Target, an RNase H type-1 domain-containing protein from Betaproteobacteria: MEAGEGWQAWFDGAAAPNPGRIGLGGLLLSPGGARQELSLRPGQLGCNNEAELLALAEVLDLAWAAGARRLTVRGDSDFAVRHLQGQAHTAVPHLAELLQTVLAKAARFEAVQFLWVPRHRNGEADRLSRQALGLTTEPVQRPISKRRR

Starting design, a 93-residue minibinder: NLEEEEIEKLFKTMAKEMAKILKAELPEAGEEAELAERLLKILRKLRGIKDFLEIVREVRKALIKEFGIEDEEIIMDLLQAMVYQYRKWRAAR

The two are predicted to dock like this:
Amino acid sequence: MEAGEGWQAWFDGAAAPNPGRIGLGGLLLSPGGARQELSLRPGQLGCNNEAELLALAEVLDLAWAAGARRLTVRGDSDFAVRHLQGQAHTAVPHLAELLQTVLAKAARFEAVQFLWVPRHRNGEADRLSRQALGLTTEPVQRPISKRRR
Amino acid sequence: NLEEEEIEKLFKTMAKEMAKILKAELPEAGEEAELAERLLKILRKLRGIKDFLEIVREVRKALIKEFGIEDEEIIMDLLQAMVYQYRKWRAAR
Repeated sequence: MEAGEGWQAWFDGAAAPNPGRIGLGGLLLSPGGARQELSLRPGQLGCNNEAELLALAEVLDLAWAAGARRLTVRGDSDFAVRHLQGQAHTAVPHLAELLQTVLAKAARFEAVQFLWVPRHRNGEADRLSRQALGLTTEPVQRPISKRRR
Repeated sequence: NLEEEEIEKLFKTMAKEMAKILKAELPEAGEEAELAERLLKILRKLRGIKDFLEIVREVRKALIKEFGIEDEEIIMDLLQAMVYQYRKWRAAR
């Protein structure tokens, strides 16, 4: 979906099972309309919250390398968005370290806005994270796939 | 015997780290040293299981049943700590 604004990114992390193998998905959209997709399987075991933070870290790196300096980042992870907005703490040391890494990456930008979105508005990132794990089921976007074009 | 000692060290580390998190997130659960000992007893019962993800599933059940933990986020934090220690242990071998 094109917003007609600056740089935009979406992220999603998946663990299947949870805990289990993790997959990372991301989408970067430039102001000019160029798209870059991310679909990674790090090869490590983890939980969904770790996968979400890793996906976010990857998308921030992708955006920075692409030239983004002001960025809106969207995801359907309540955990990630609340912690990045300073509304929560984690007692899990390596998640806290990863969170600090994500914050450091974000601090390189002139501005980064983290917004929560419901899962159905994060469908491309969800597809990419599931694709990384070899899951062939489409994201929940049925009405579009059933329409004649 | 050597493998048994390495597994015991891993379980002790897991129990210790999980107890720290549990004490921080659910202070009424008990004292940290006592929580670690209870968690270690659970892990010791699972020593014969070869598939680590099966051990994780059994620990999840025990956290619900024996500790009475109902908060899914607390359960996941504990399991994440467990998985992380396993990853470190595997990388060092």

The site includes the target's loop residues P17 to G20, Q44 to C47, A91 and V92, along with helical E50 and P93 to L95. The binder meets it with helices 1, 3 and 4. All structures and binding changes here are a computer model's predictions, and none is measured.

Q: Binder Q80, in helix 4, rests against target C47 and L95. Does Q80→D make the binder bind better?

A: Yes, predicted binding rises sharply, and this becomes the current lead. D80 keeps both contacts and hydrogen-bonds to target H94. The short carboxylate probably suits the histidine well enough to outweigh repulsion from target E50 nearby.

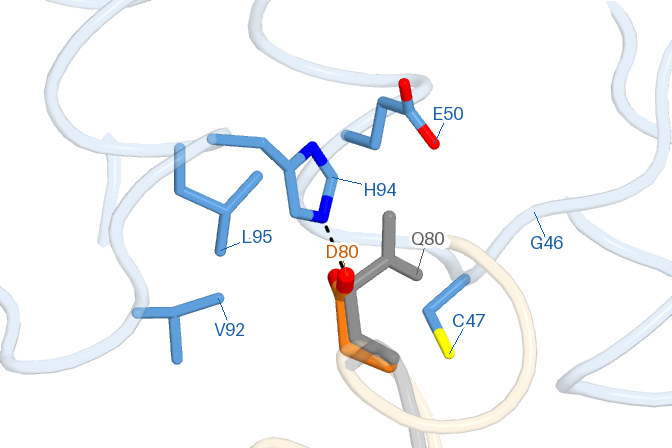
Q80→D near target C47, E50, H94 and L95, with the old side chain gray, the new one orange and target residues blue. In every panel, a dashed line is a polar contact in that particular model; the text goes by what most predictions agree on, which may be fewer bonds.

Q: Binder A24 (helix 1) grazes target A91, and binder F52 (helix 3) grazes target L45. Is A24→L + F52→Q an upgrade?

A: No, it is a large predicted downgrade. The model cannot place this variant reliably. Added bulk at 24 or lost hydrophobicity at 52 could be responsible.

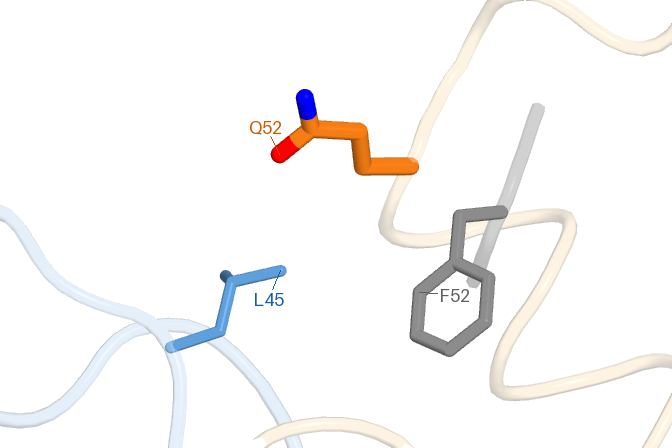
F52→Q beside target L45.

Q: Binder I21, in helix 1, lies against target A91 and V92. Can you tell whether I21→V improves affinity?

A: No improvement: predicted affinity drops. V21 reaches only V92, so the shorter branch seems to cover this hydrophobic patch less well in this lead.

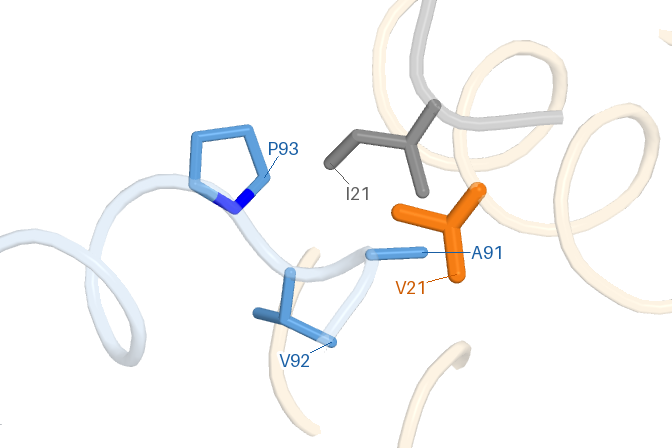
I21→V beside target A91, V92 and P93.

Q: In helix 4, binder L79 contacts target P19, and binder Y84 contacts target H94. Would swapping the current lead for L79→I + Y84→R be an improvement?

A: No, the model predicts a major setback and finds no dependable placement. Losing the aromatic ring beside H94 may matter, as may isoleucine's different branching.

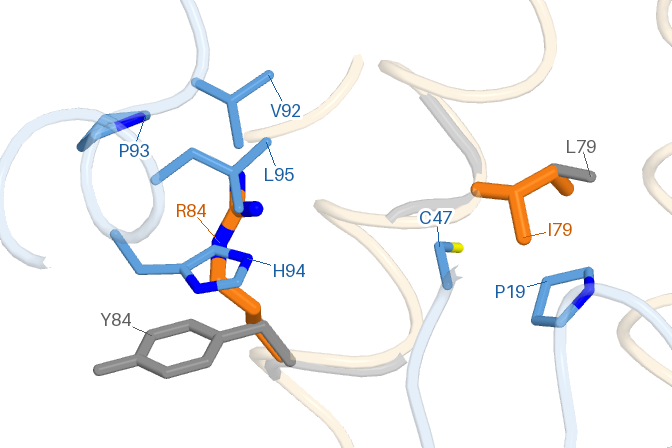
L79→I + Y84→R, overlaid on the earlier design's pose, near target P19 and H94.

Q: Binder E25 (helix 1) sits against target A91, while binder R60 (helix 3) brushes target N18. Does E25→R + R60→W damage the interface?

A: Yes, predicted binding suffers badly. R25 still meets A91, and W60 only skims N18 and P19. These contacts do not explain the drop, though both substitutions change the binder's charge.

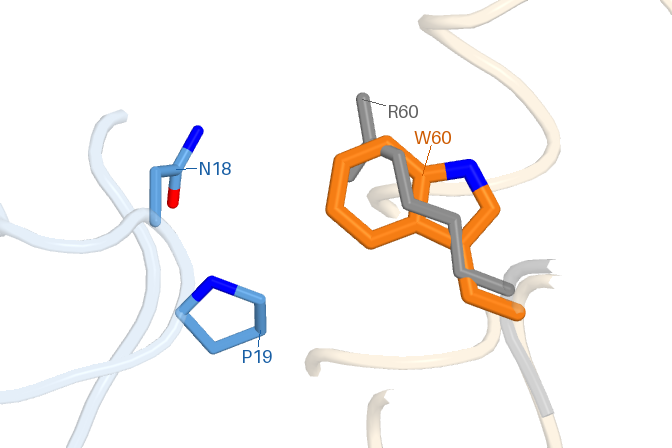
R60→W near target N18 and P19.

Q: Binder I21 covers target A91 and V92, and binder R60 lightly touches target N18. Is binding impaired by I21→L + R60→M?

A: Yes, it is severely impaired in the prediction. L21 keeps both neighbors, but M60 has no lasting contact, and binder D80 loses target L95. Both trials replacing R60 fare poorly, although neither isolates it.

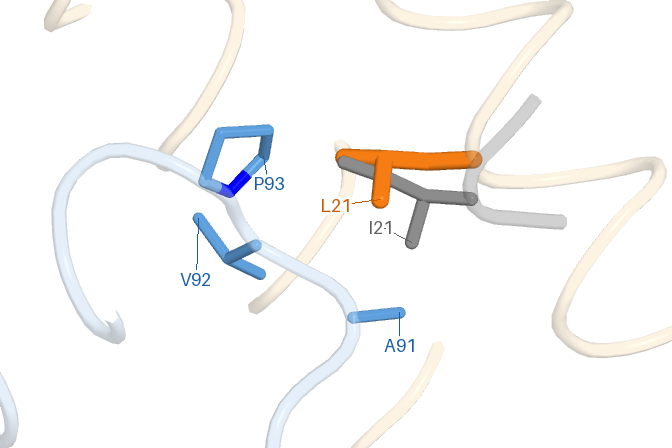
I21→L beside target A91, V92 and P93.

Q: Binder E25 leans on target A91. Does E25→N make binding stronger?

A: No, predicted binding is much weaker. N25 hardly reaches A91, and a like-charge pairing between binder E73 and target D78 also disappears. Since the earlier arginine variant kept the A91 contact and still fared badly, glutamate's charge may matter alongside its length.

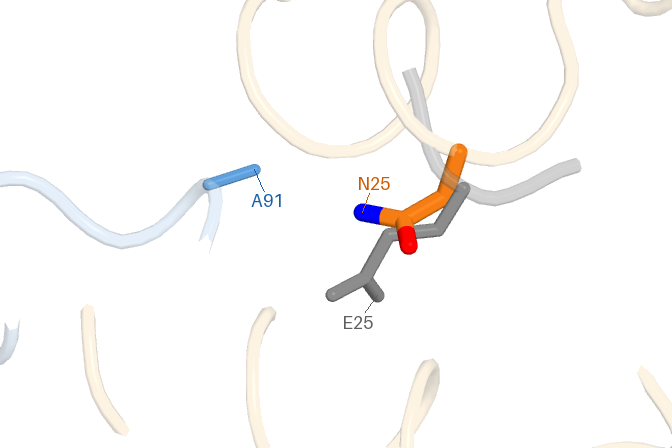
E25→N beside target A91.

Q: The ring of binder Y84 lies against target H94. Is Y84→Q an upgrade?

A: No, it is a steep predicted downgrade, with no trustworthy binding arrangement. This substitution alone is enough to unsettle the model. Together with the Y84→R variant, it suggests that flexible polar chains cannot replace a flat ring against the histidine.

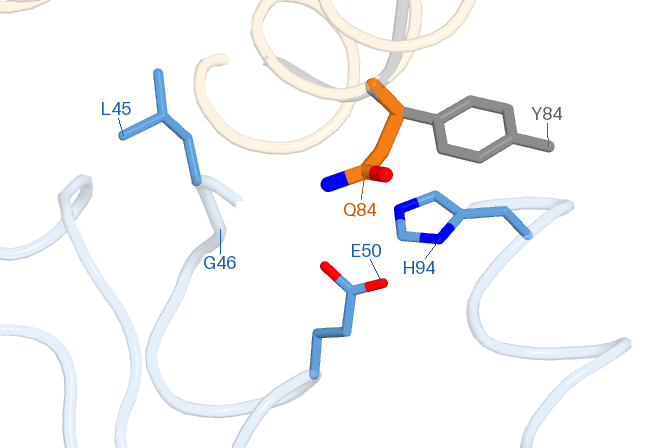
Y84→Q, overlaid on the earlier design's pose, near target L45, E50 and H94.

Q: Binder I21 touches target A91 and V92, while binder A81, in helix 4, has no consistent partner. Would you say I21→V + A81→V improves affinity?

A: Yes, predicted affinity improves, and the current lead takes both substitutions. V81 adds a hydrophobic contact with target V92, and this time V21 reaches both A91 and V92. Because I21→V alone was worse, the gain probably comes from V81, by itself or in partnership with V21.

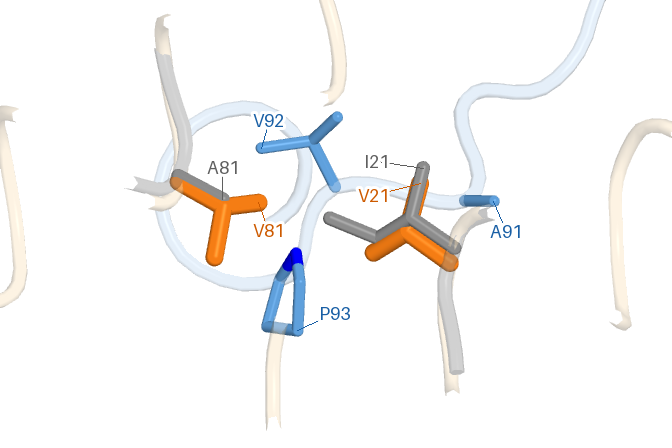
I21→V + A81→V around target A91, V92 and P93.

Q: Binder D80 contacts target C47 and L95 and hydrogen-bonds to H94, close to E50. Binder Y86, in helix 4, rests on target L45. Would D80→S + Y86→M improve on the current lead?

A: No, it is a predicted setback. S80 keeps C47 and the hydrogen bond but loses L95, and M86 leaves L45. Binder F52 takes over target G20 and L45 from binder L53. Thinner packing at either substituted position could explain the decline.

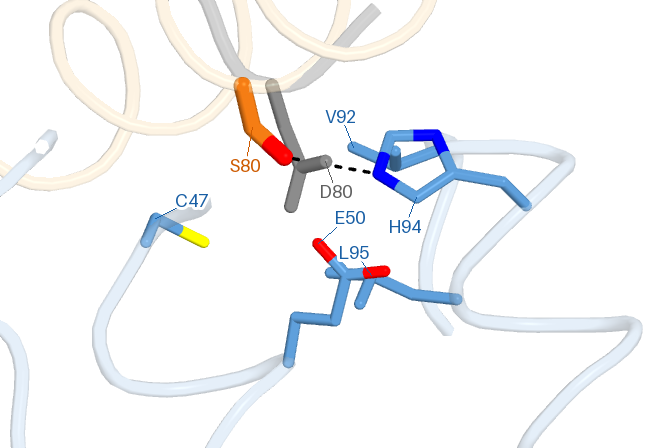
D80→S near target C47, E50, H94 and L95.

Q: Binder Y86 touches target L45. Next to it, binder R87 contacts target Q44 and L45, hydrogen-bonds to the L45 backbone and forms a salt bridge with E50. Does Y86→E + R87→F damage the interface?

A: Yes, modelled binding suffers greatly. E86 has no stable contact, and F87 retains only Q44. Phenylalanine can make neither of arginine's polar bonds, and glutamate is a poor partner for leucine, so both may contribute.

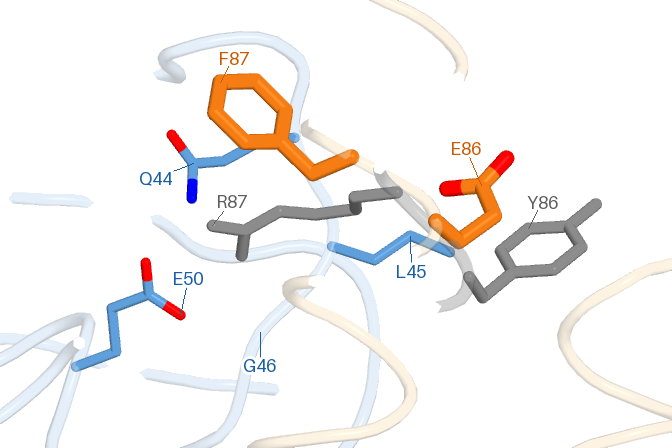
Y86→E + R87→F near target Q44, L45 and E50.

Q: Binder L53, in helix 3, nestles against target G20 and L45. Is binding impaired by L53→Y?

A: Yes, the model predicts that it is. Y53 keeps those neighbors and adds target P17. Binder R60 gains a hydrogen bond to the N18 backbone, while binder M76 loses target P19. The larger ring may shift the fit, but the contacts give no clear cause.

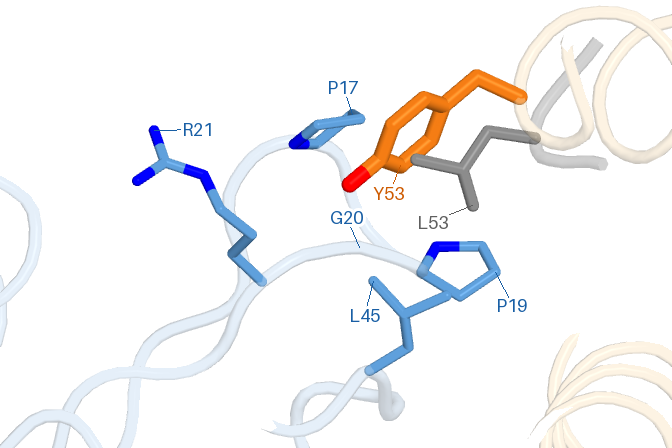
L53→Y near target P17, G20 and L45.

Q: Binder V56 (helix 3) presses on target P19, and binder E73 (helix 4) lies near the similarly charged target D78. Does V56→A + E73→D make the binder bind better?

A: Yes, predicted binding goes up, and both substitutions enter the current lead. A56 only grazes P19, which binder M76 and L79 no longer contact, and the shorter D73 withdraws from D78. Reduced repulsion or less crowding could each account for the gain.

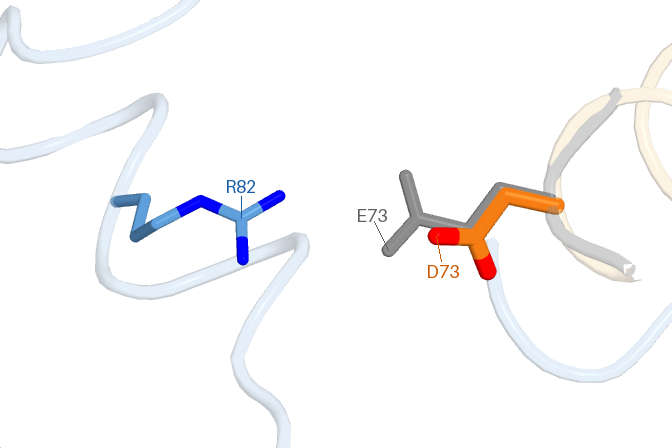
E73→D near target R82.

Q: Binder A56 just brushes target P19. Is A56→L an upgrade?

A: No, it is a predicted downgrade. L56 meets P19, as do binder M76 and L79 again, but binder L53 loses target G20 and binder V81 loses target V92. Bulk here may tilt the binder away from more useful contacts.

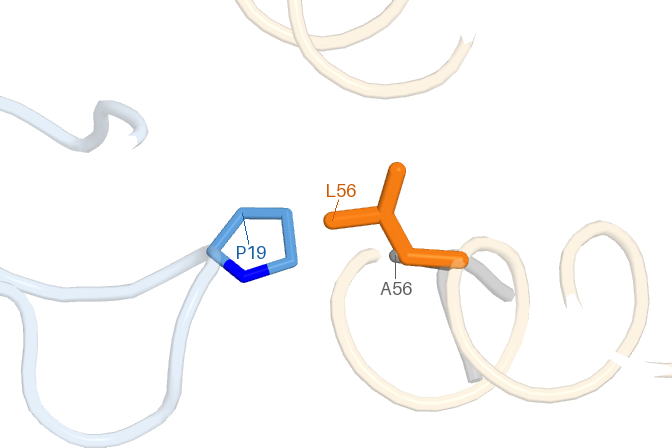
A56→L beside target P19.

Q: Binder D80 sits among target C47, E50 and L95 and hydrogen-bonds to H94. Can you tell whether D80→W improves affinity?

A: No improvement: predicted affinity falls steeply. W80 touches all those residues plus target V92, but its hydrogen bond goes to E50 instead of H94. Binder V21 loses target A91, and binder M76 trades target C47 for P19. The bulky indole probably displaces its neighbors, so broader contact need not mean a better fit.

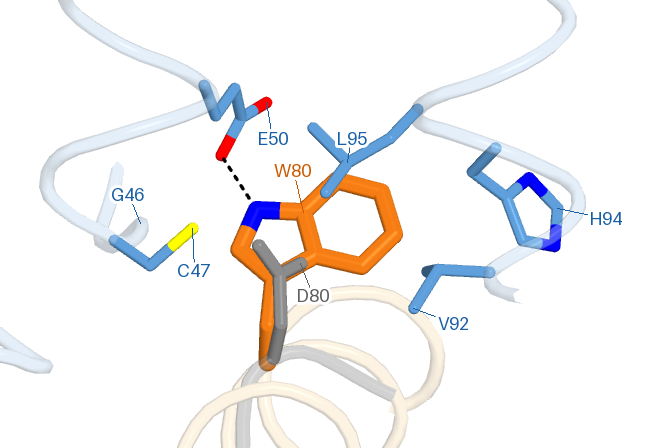
D80→W among target C47, E50, V92, H94 and L95.

Q: In helix 4, binder V81 meets target V92, and binder V83 meets target P19 and L45. Would V81→W + V83→Y improve on the current lead?

A: No, it is a large predicted setback, and the binder's position becomes uncertain. Either aromatic ring may be too big for the space a valine fills.

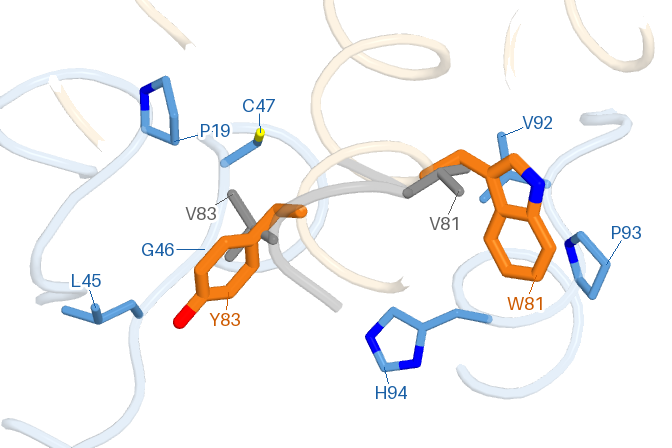
V81→W + V83→Y near target P19, L45 and V92.

Q: Binder A33, in helix 2, makes no regular contact with the target. Does A33→E damage the interface?

A: No, predicted binding holds at about the same level. E33 also stays clear of the target, which likely explains the indifference. The current lead keeps A33.

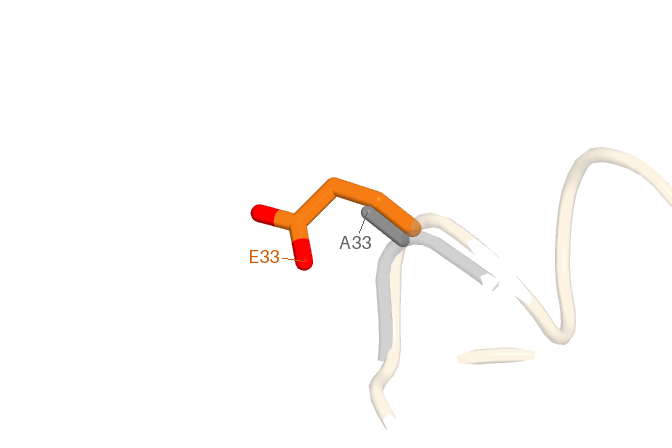
A33→E, with no target residue close enough to draw.

The best design overall carries I21→V + V56→A + E73→D + Q80→D + A81→V. It is predicted to bind far better than the start, with a confidently modelled interface.

Final sequence: NLEEEEIEKLFKTMAKEMAKVLKAELPEAGEEAELAERLLKILRKLRGIKDFLEIAREVRKALIKEFGIEDEDIIMDLLDVMVYQYRKWRAAR

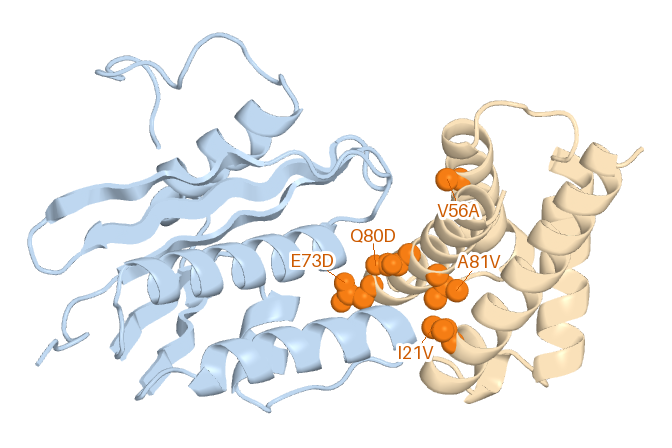
The final complex, with the target pale blue, the binder pale orange and side chains that differ from the start as orange spheres.

For this target, the predictions favor an interface carried mainly by binder helix 4. The clearest preferences are aspartate at 80, hydrogen-bonded to target H94, and tyrosine at 84 against the same histidine. They also favor keeping binder R87 for target E50 and the L45 backbone, with binder Y86 against L45, although those positions are only changed in combinations.

Around the target's hydrophobic patches, the predictions favor modest side chains: binder V21 and V81 together at target A91 and V92, binder L53 at G20 and L45, and binder V83 at P19 and L45. Glutamate is preferred at binder 25. Alanine at 56 and aspartate at 73 are favored as a pair, and retaining R60 is the cautious choice.

The changes to avoid, by these predictions, are added bulk at binder 53, 56 or 80, large rings at 81 and 83 together, and a flexible polar side chain in place of Y84.